The starting design is a helical minibinder of 71 residues, modelled against a phosphodiester glycosidase domain-containing protein from Budviciaceae, where it rests on a surface made mostly of loops.

The target sequence, which may be one domain of that protein: MGLQHKWVQGLSVVFLLAVAHSARASVEPVMSTYMPNLTIETIRMYWLKDDGTPYKTINSLLDTQGKTRQIHMAINGGIYSKSYQPEGLYIEQGKVLSKLNRQEGTGNFFIRPGGVFSVRNGNARIDTLDKFRLTPMPDFAVQSGPILINQGVVNNKFSHSSESRKIRHGVGITNKGQVVFLLSNQAMSFYDFTQYARDRLKITDLLYLDGTISTMYTPESPVYYQHYPYVTMITVEAK

The starting binder: MFKKEYLKMLKELEKEGDKKAEKLFIKQFKSFMKELKSPKGKKLTPKKKKINLNLFLANFKQPIEWLRRQK

This is the structural model for those sequences.
Amino acid sequence: MGLQHKWVQGLSVVFLLAVAHSARASVEPVMSTYMPNLTIETIRMYWLKDDGTPYKTINSLLDTQGKTRQIHMAINGGIYSKSYQPEGLYIEQGKVLSKLNRQEGTGNFFIRPGGVFSVRNGNARIDTLDKFRLTPMPDFAVQSGPILINQGVVNNKFSHSSESRKIRHGVGITNKGQVVFLLSNQAMSFYDFTQYARDRLKITDLLYLDGTISTMYTPESPVYYQHYPYVTMITVEAK
Amino acid sequence: MFKKEYLKMLKELEKEGDKKAEKLFIKQFKSFMKELKSPKGKKLTPKKKKINLNLFLANFKQPIEWLRRQK
Repeated sequence: MGLQHKWVQGLSVVFLLAVAHSARASVEPVMSTYMPNLTIETIRMYWLKDDGTPYKTINSLLDTQGKTRQIHMAINGGIYSKSYQPEGLYIEQGKVLSKLNRQEGTGNFFIRPGGVFSVRNGNARIDTLDKFRLTPMPDFAVQSGPILINQGVVNNKFSHSSESRKIRHGVGITNKGQVVFLLSNQAMSFYDFTQYARDRLKITDLLYLDGTISTMYTPESPVYYQHYPYVTMITVEAK
Repeated sequence: MFKKEYLKMLKELEKEGDKKAEKLFIKQFKSFMKELKSPKGKKLTPKKKKINLNLFLANFKQPIEWLRRQK
């Protein structure tokens, strides 16, 4: 209760900035993004420590892998089961630790088409389940869903329906082949999230990662609180 | 103001009648505010603090709604 009043003092700083304001009308960014530079950065994924126990949190990952790796961004890696396992395919360092899931079910993971985000030799791909191939074996991969944009074509399942608004989290590839990690800064429908990705970021392939819990770590935005453990996590690190 | 957002969530949880979620929210919100007062949290602009509040509130509410749909 008393701690909340300290943050009211921070709003006084915002008021001072508003005086210089006209070109910067106080529209908050609707989306946080990270676009790795794959010439100097690498994408990795994590689930289990060497002893077989899970990392569970971004801070646990930072406290271990972050001691020897320069982690530039971390985000949860996708949808997981009630038993805290990857819901589908998960590949780490060329090893399949959870197999591809083609089953039917309820929830976002099972909205078709489903997809796989994978990285091999510094190249990233988003493939539908139909097009994904294990050969050549990816260095890292995670299955999630739905695919919201496939080769420039928007998933039409969200065009006209009333949709819940949630914090949205995904990974995309732009028309120039660049990887973009996305986290909405406010609740959005799938439709609005997809339109922003397509129109503002020029994303041609978009895979949804998680709508239940999401955050994005960077050194400038540390993880402030994590209500529940993650299962898998995706990082961008210095090479 | 974060007091307004805090009270709004409490009112929503009270209206839903979920006393367990209400108690959990109070505990978790206190921990979240403590983190915002930490050295890392003090470096945040007011805009970034509001973004983190929105994420905190959503990450609290969305799993509860998901669990209700599952059971």

The binder's fourth helix supplies much of the interface. Its L55 lies against the target's I167 and L183, while its N59 and Q62 hydrogen bond to the target's backbone. From the second helix, Q28, S31 and F32 gather around the target's Y225.

Every structure and every shift in binding described here is computed, not measured. Each trial alters the best binder so far, called the baseline.

What does A to G at position 58 do? Predicted affinity increases, and this design becomes the baseline. The alanine presses against the target's I167, which glycine only grazes, and new contacts form from the binder's Q62 to target I167 and from its L44 to target V223. Losing the methyl group may let the helix settle closer.

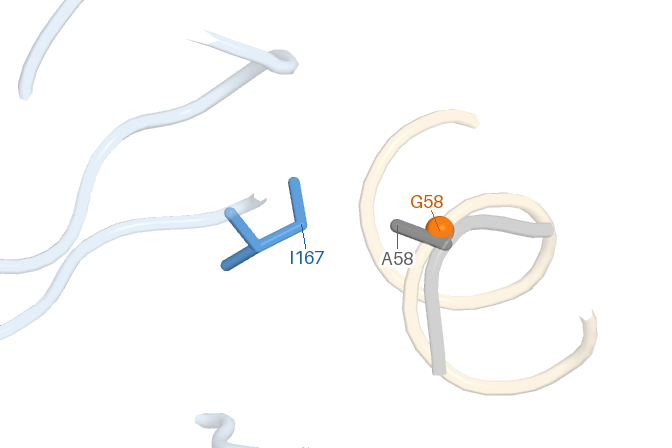
A to G at position 58 beside target I167, with the old side chain in gray, the new in orange and target residues in blue. Here and below, any dashes link polar atoms that lie close in one sampled model; a bond that most other predictions lack is treated as absent in the text.

How about Q to H at position 28 with K to Q at position 47? The pair is predicted to be beneficial and is carried forward. Histidine keeps glutamine's contacts with the target's Y225 and H227 and adds a hydrogen bond to H227, while position 47 remains peripheral, brushing target P29. The hydrogen bond is a plausible cause, though neither change is tested alone.

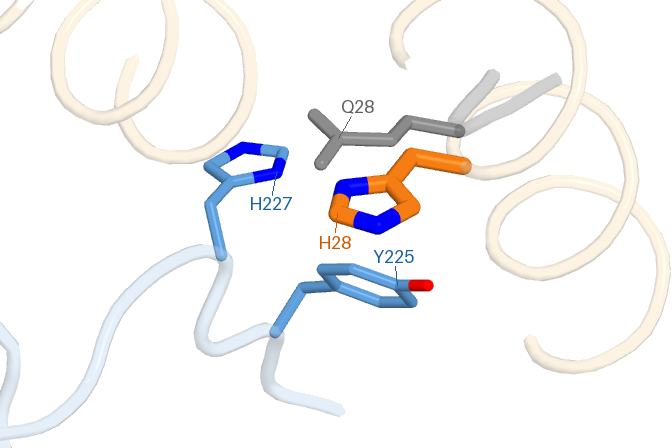
Q to H at position 28, with target Y225 and H227.

What follows from N to A at position 52 and Q to N at position 62? Predicted affinity decreases, so the baseline stays. A52 gives up only a light touch on the target's V223 and Y224. The binder's Q62, however, hydrogen bonds to the backbone of target I167, G211 and T212, and the shorter asparagine holds no lasting contact.

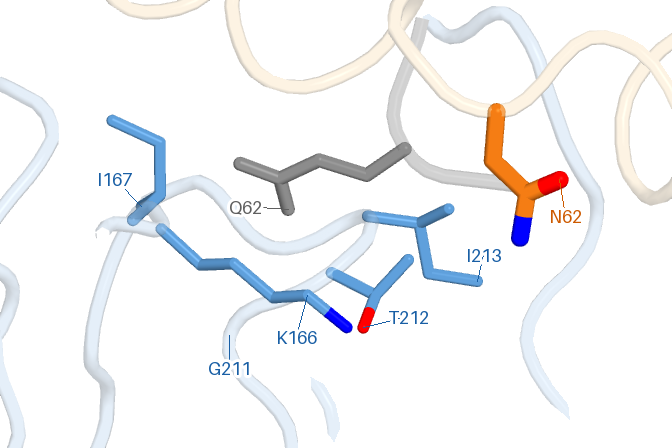
Q to N at position 62, with target K166, I167, G211, T212 and I213.

And Q to K at position 62 with E to K at position 65? This is computed to be strongly unfavorable. The binder can no longer be placed reliably, so its new contacts are unknown. It loses the glutamine amide and gains positive charges at positions that face the target's K166, which could cause repulsion.

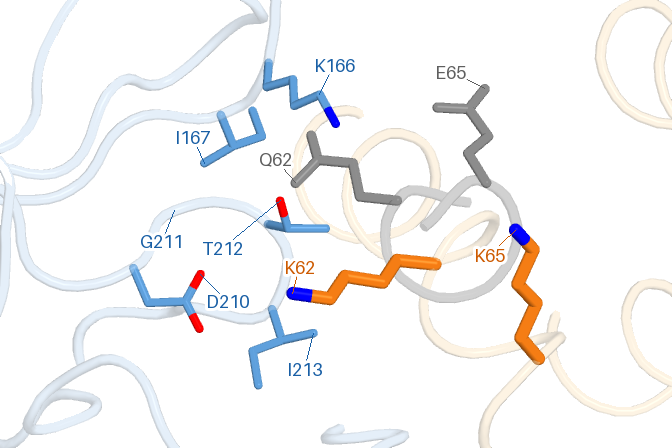
Q to K at position 62 and E to K at position 65, with target K166, I167 and D210 through I213.

How does the binder respond to L to Y at position 44 and F to Y at position 56? Predicted affinity decreases sharply, again without a trustworthy pose. In the baseline, L44 meets target V223, and F56 lies against target Y225 and H227. Either site might lack room for a larger, more polar side chain.

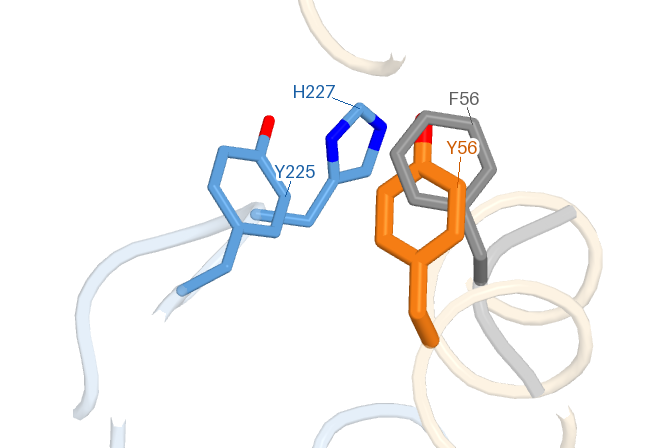
F to Y at position 56, with target Y225 and H227.

What comes of I to A at position 64 and R to Y at position 69? The combination is predicted to be strongly deleterious. I64 only skims the target's Y228, R69 sits near the like charge of target K166, and neither replacement makes steady contact. Other interactions shift, including loss of the bond from the binder's H28 to target H227, so the effect may be indirect.

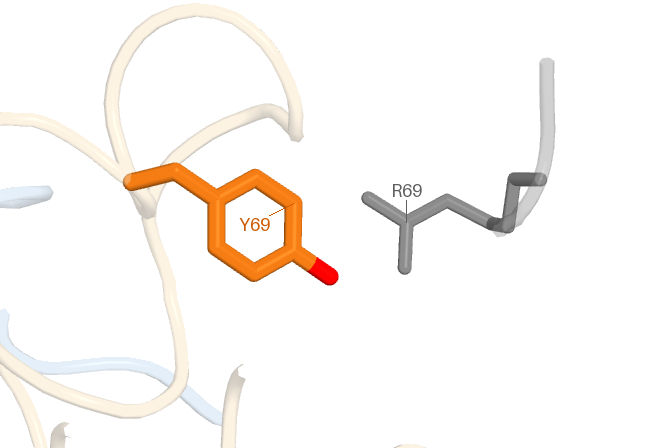
R to Y at position 69, with the old binder laid onto the new pose and no target residue near enough to draw.

Where do L to V at position 55 and Q to G at position 62 lead? They bring a large decrease in predicted affinity. Valine meets the target's N185 instead of the hydrophobic I167 and L183 that leucine covers. Glycine loses Q62's hydrogen bonds and hardly reaches target T212. Both losses probably matter, but their shares cannot be separated.

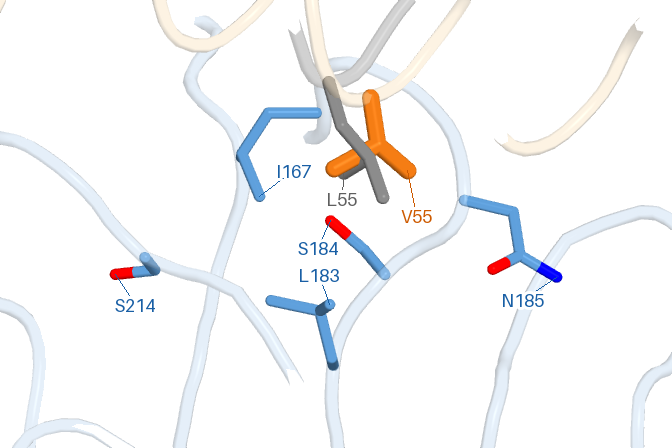
L to V at position 55, with target I167, L183, S184, N185 and S214.

What about K to I at position 40 with I to S at position 51? The result is computed to be highly unfavorable. Position 40 still touches target P222 and position 51 still touches target N185, so the contacts do not explain the drop.

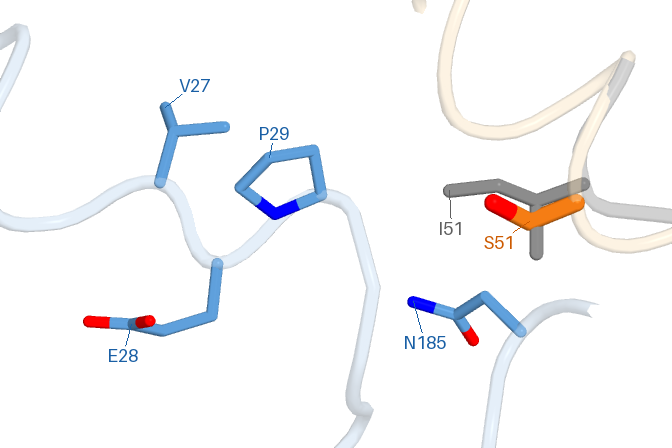
I to S at position 51, with target V27, E28, P29 and N185.

What does Q to N at position 62 do alone? It is predicted to be strongly deleterious. Asparagine keeps a hydrogen bond to the backbone of target G211 but loses those to I167 and T212. It carries the same amide on a chain one carbon shorter, which suggests that reach is essential for bridging these target loops. Why the earlier pairing with A52 suffers less is unclear.

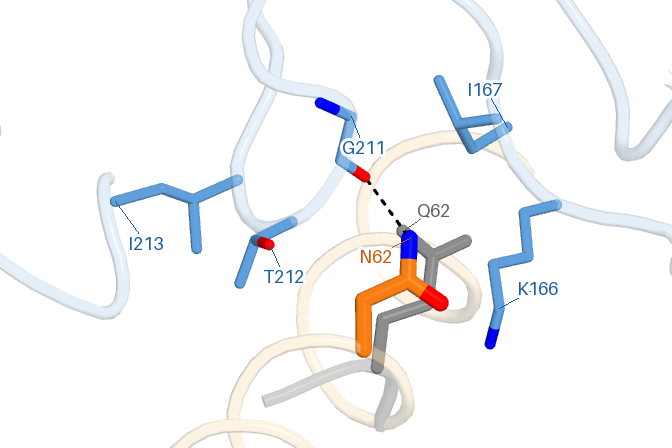
Q to N at position 62, with target K166, I167 and G211 through I213.

How do S to Y at position 31 and N to H at position 59 fare? Predicted affinity decreases steeply. Both positions keep their target partners: Y225 for position 31, and I213 and S214 for position 59. Elsewhere, the binder's F56 loses its backbone hydrogen bond to target H227, and its K40 leaves target P222. The bulkier rings may nudge the binder out of place.

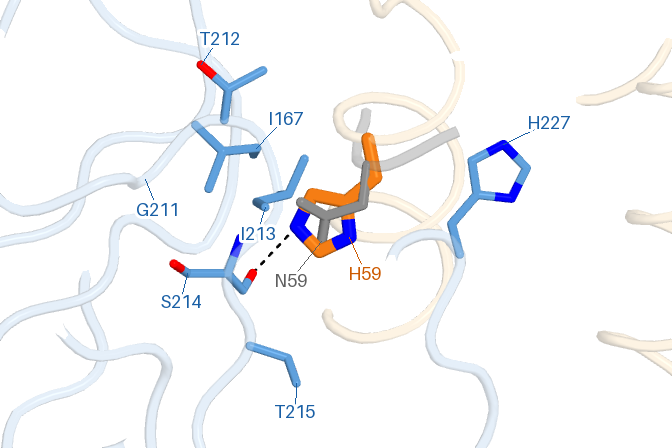
N to H at position 59, with target I167, G211 through T215, and H227.

What happens with N to Y at position 52 and P to V at position 63? The pair is predicted to be neutral and is not kept. Tyrosine gains a hydrogen bond to target S221, while valine trades target T212 for H227. Losses elsewhere, such as the bond from the binder's N54 to the backbone of target N185, may offset the gains.

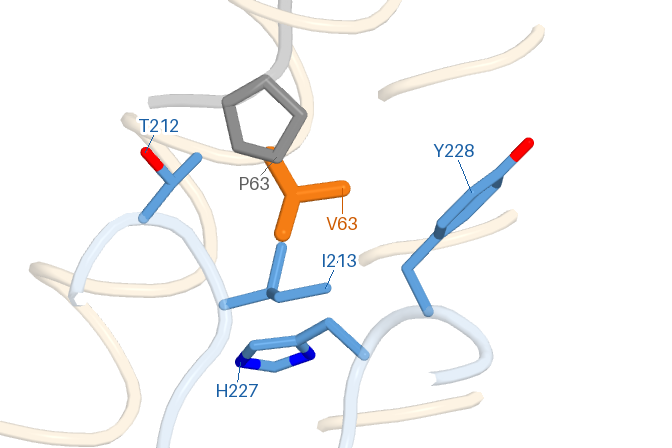
P to V at position 63, with target T212, I213, H227 and Y228.

And L to I at position 55? Predicted affinity is about unchanged, and leucine stays. Isoleucine covers the same target residues, I167 and L183, suggesting that this patch accepts either shape of an equally large hydrophobic side chain.

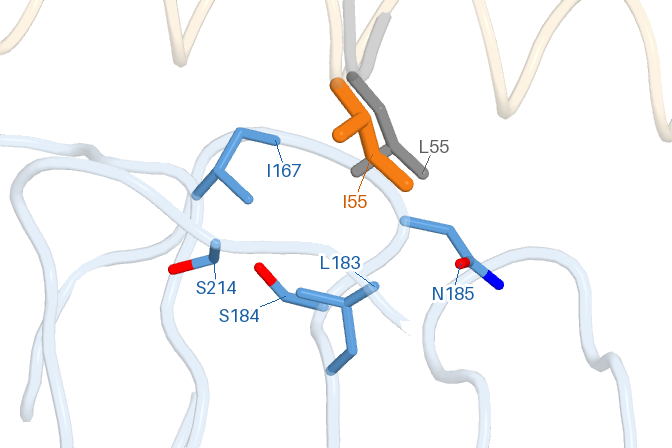
L to I at position 55, with target I167, L183, S184, N185 and S214.

What is the effect of S to E at position 31 and P to F at position 63? Together they are computed to be favorable, giving a new baseline. Glutamate stays against the target's Y225 and adds a hydrogen bond to it. Phenylalanine leaves proline's target partners T212 and I213 to lie against the rings of H227 and Y228, and the binder's F60 gains a backbone hydrogen bond to target H227. Removing a proline may also steady the helix, but neither change can take sole credit.

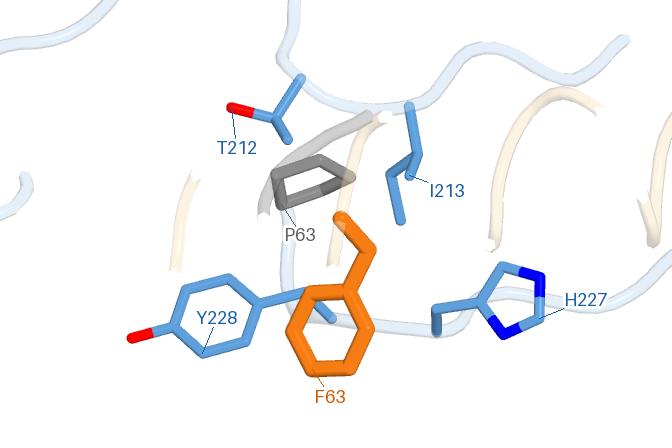
P to F at position 63, with target T212, I213, H227 and Y228.

How do F to W at position 56 and N to H at position 59 play out? They are predicted to be severely deleterious. Tryptophan stays on the target's Y225 and H227, and histidine touches more of the target than asparagine does, even bonding to Y225. Yet the binder's H28 and E31 both lose hold of that tyrosine, perhaps crowded away. Extra contact at one position can come at another's expense.

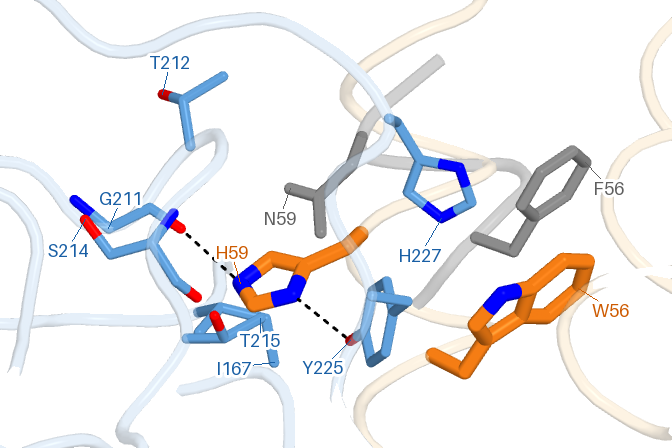
F to W at position 56 and N to H at position 59, with target residues including I167, S214, Y225 and H227.

What of L to N at position 44 with F to Y at position 60? Predicted affinity decreases greatly. Asparagine loses leucine's contact with target V223, and tyrosine remains against target H227 but without the backbone hydrogen bond. The whole pose shifts, making the cause hard to assign.

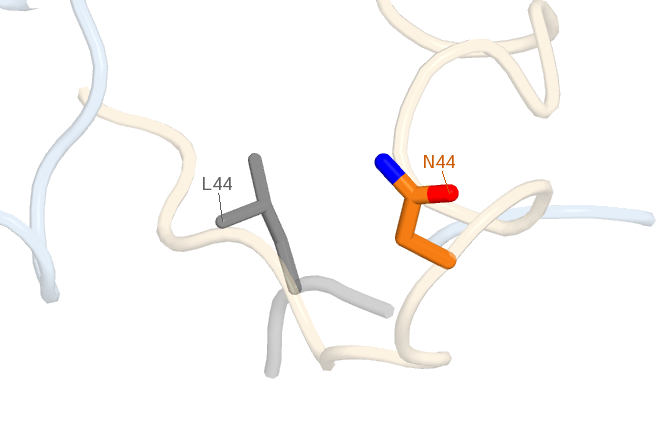
L to N at position 44, with the old binder overlaid on the new pose and no target residue close enough to show.

Where do K to Y at position 40 and G to M at position 58 leave the design? This trial is computed to be unfavorable. Tyrosine keeps lysine's contact with target P222. Methionine presses on target I167, and the binder's Q62 no longer rests against that residue. This mirrors the first trial and hints that position 58 is best kept small, though Y40 may contribute.

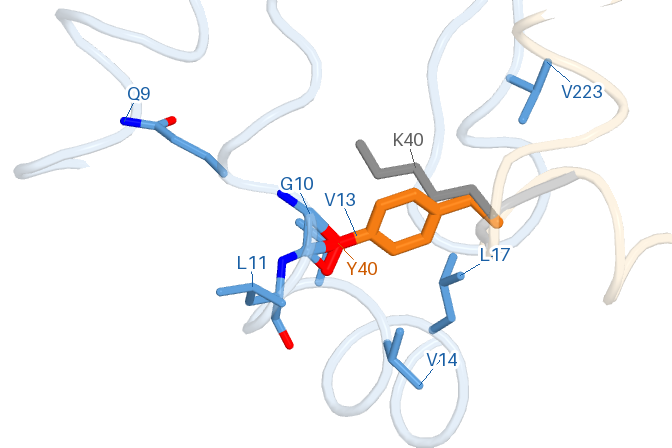
K to Y at position 40, with the old binder laid onto the new pose, beside target Q9, G10, L11, V13, V14, L17 and V223.

What does K to A at position 40 do? It is predicted to be neutral, and the baseline stands. Alanine drops the contact with target P222 at little apparent cost, so that contact seems dispensable. The earlier setbacks involving this position may reflect the accompanying changes or the particular bulk of isoleucine and tyrosine.

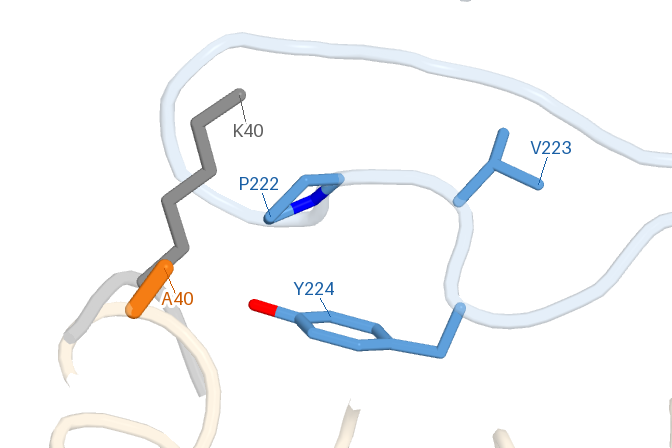
K to A at position 40, with target P222, V223 and Y224.

The best design overall comes from the thirteenth trial. It carries H28, E31, Q47, G58 and F63, its interface is confidently modelled, and it is predicted to bind far better than the start.

The final binder: MFKKEYLKMLKELEKEGDKKAEKLFIKHFKEFMKELKSPKGKKLTPQKKKINLNLFLGNFKQFIEWLRRQK

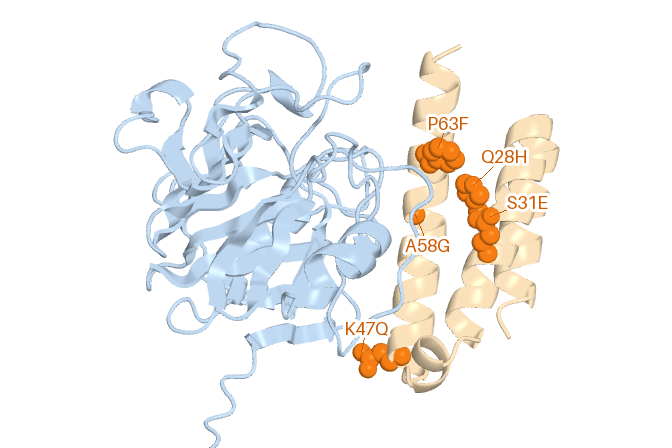
The final complex, with the target in pale blue, the binder in pale orange and side chains that differ from the start as orange spheres.

The predictions favor a binder that hydrogen bonds to the target's loop backbone and covers its aromatic side chains. The clearest preferences, each isolated by a single change, are glutamine at 62 to span the loops, glycine at 58 beside target I167, and leucine or isoleucine at 55 for the hydrophobic patch. Paired changes give more tentative support to asparagine at 59, a hydrophobic leucine at 44, hydrogen bonding through H28 and E31, and phenylalanines at 56, 60 and 63 along the target's Y225, H227 and Y228.

The predictions argue against shortening Q62 and, less certainly, against lysines at 62 and 65 facing target K166, smaller residues at 51 and 55, and extra bulk at 56, 58, 59 and 60.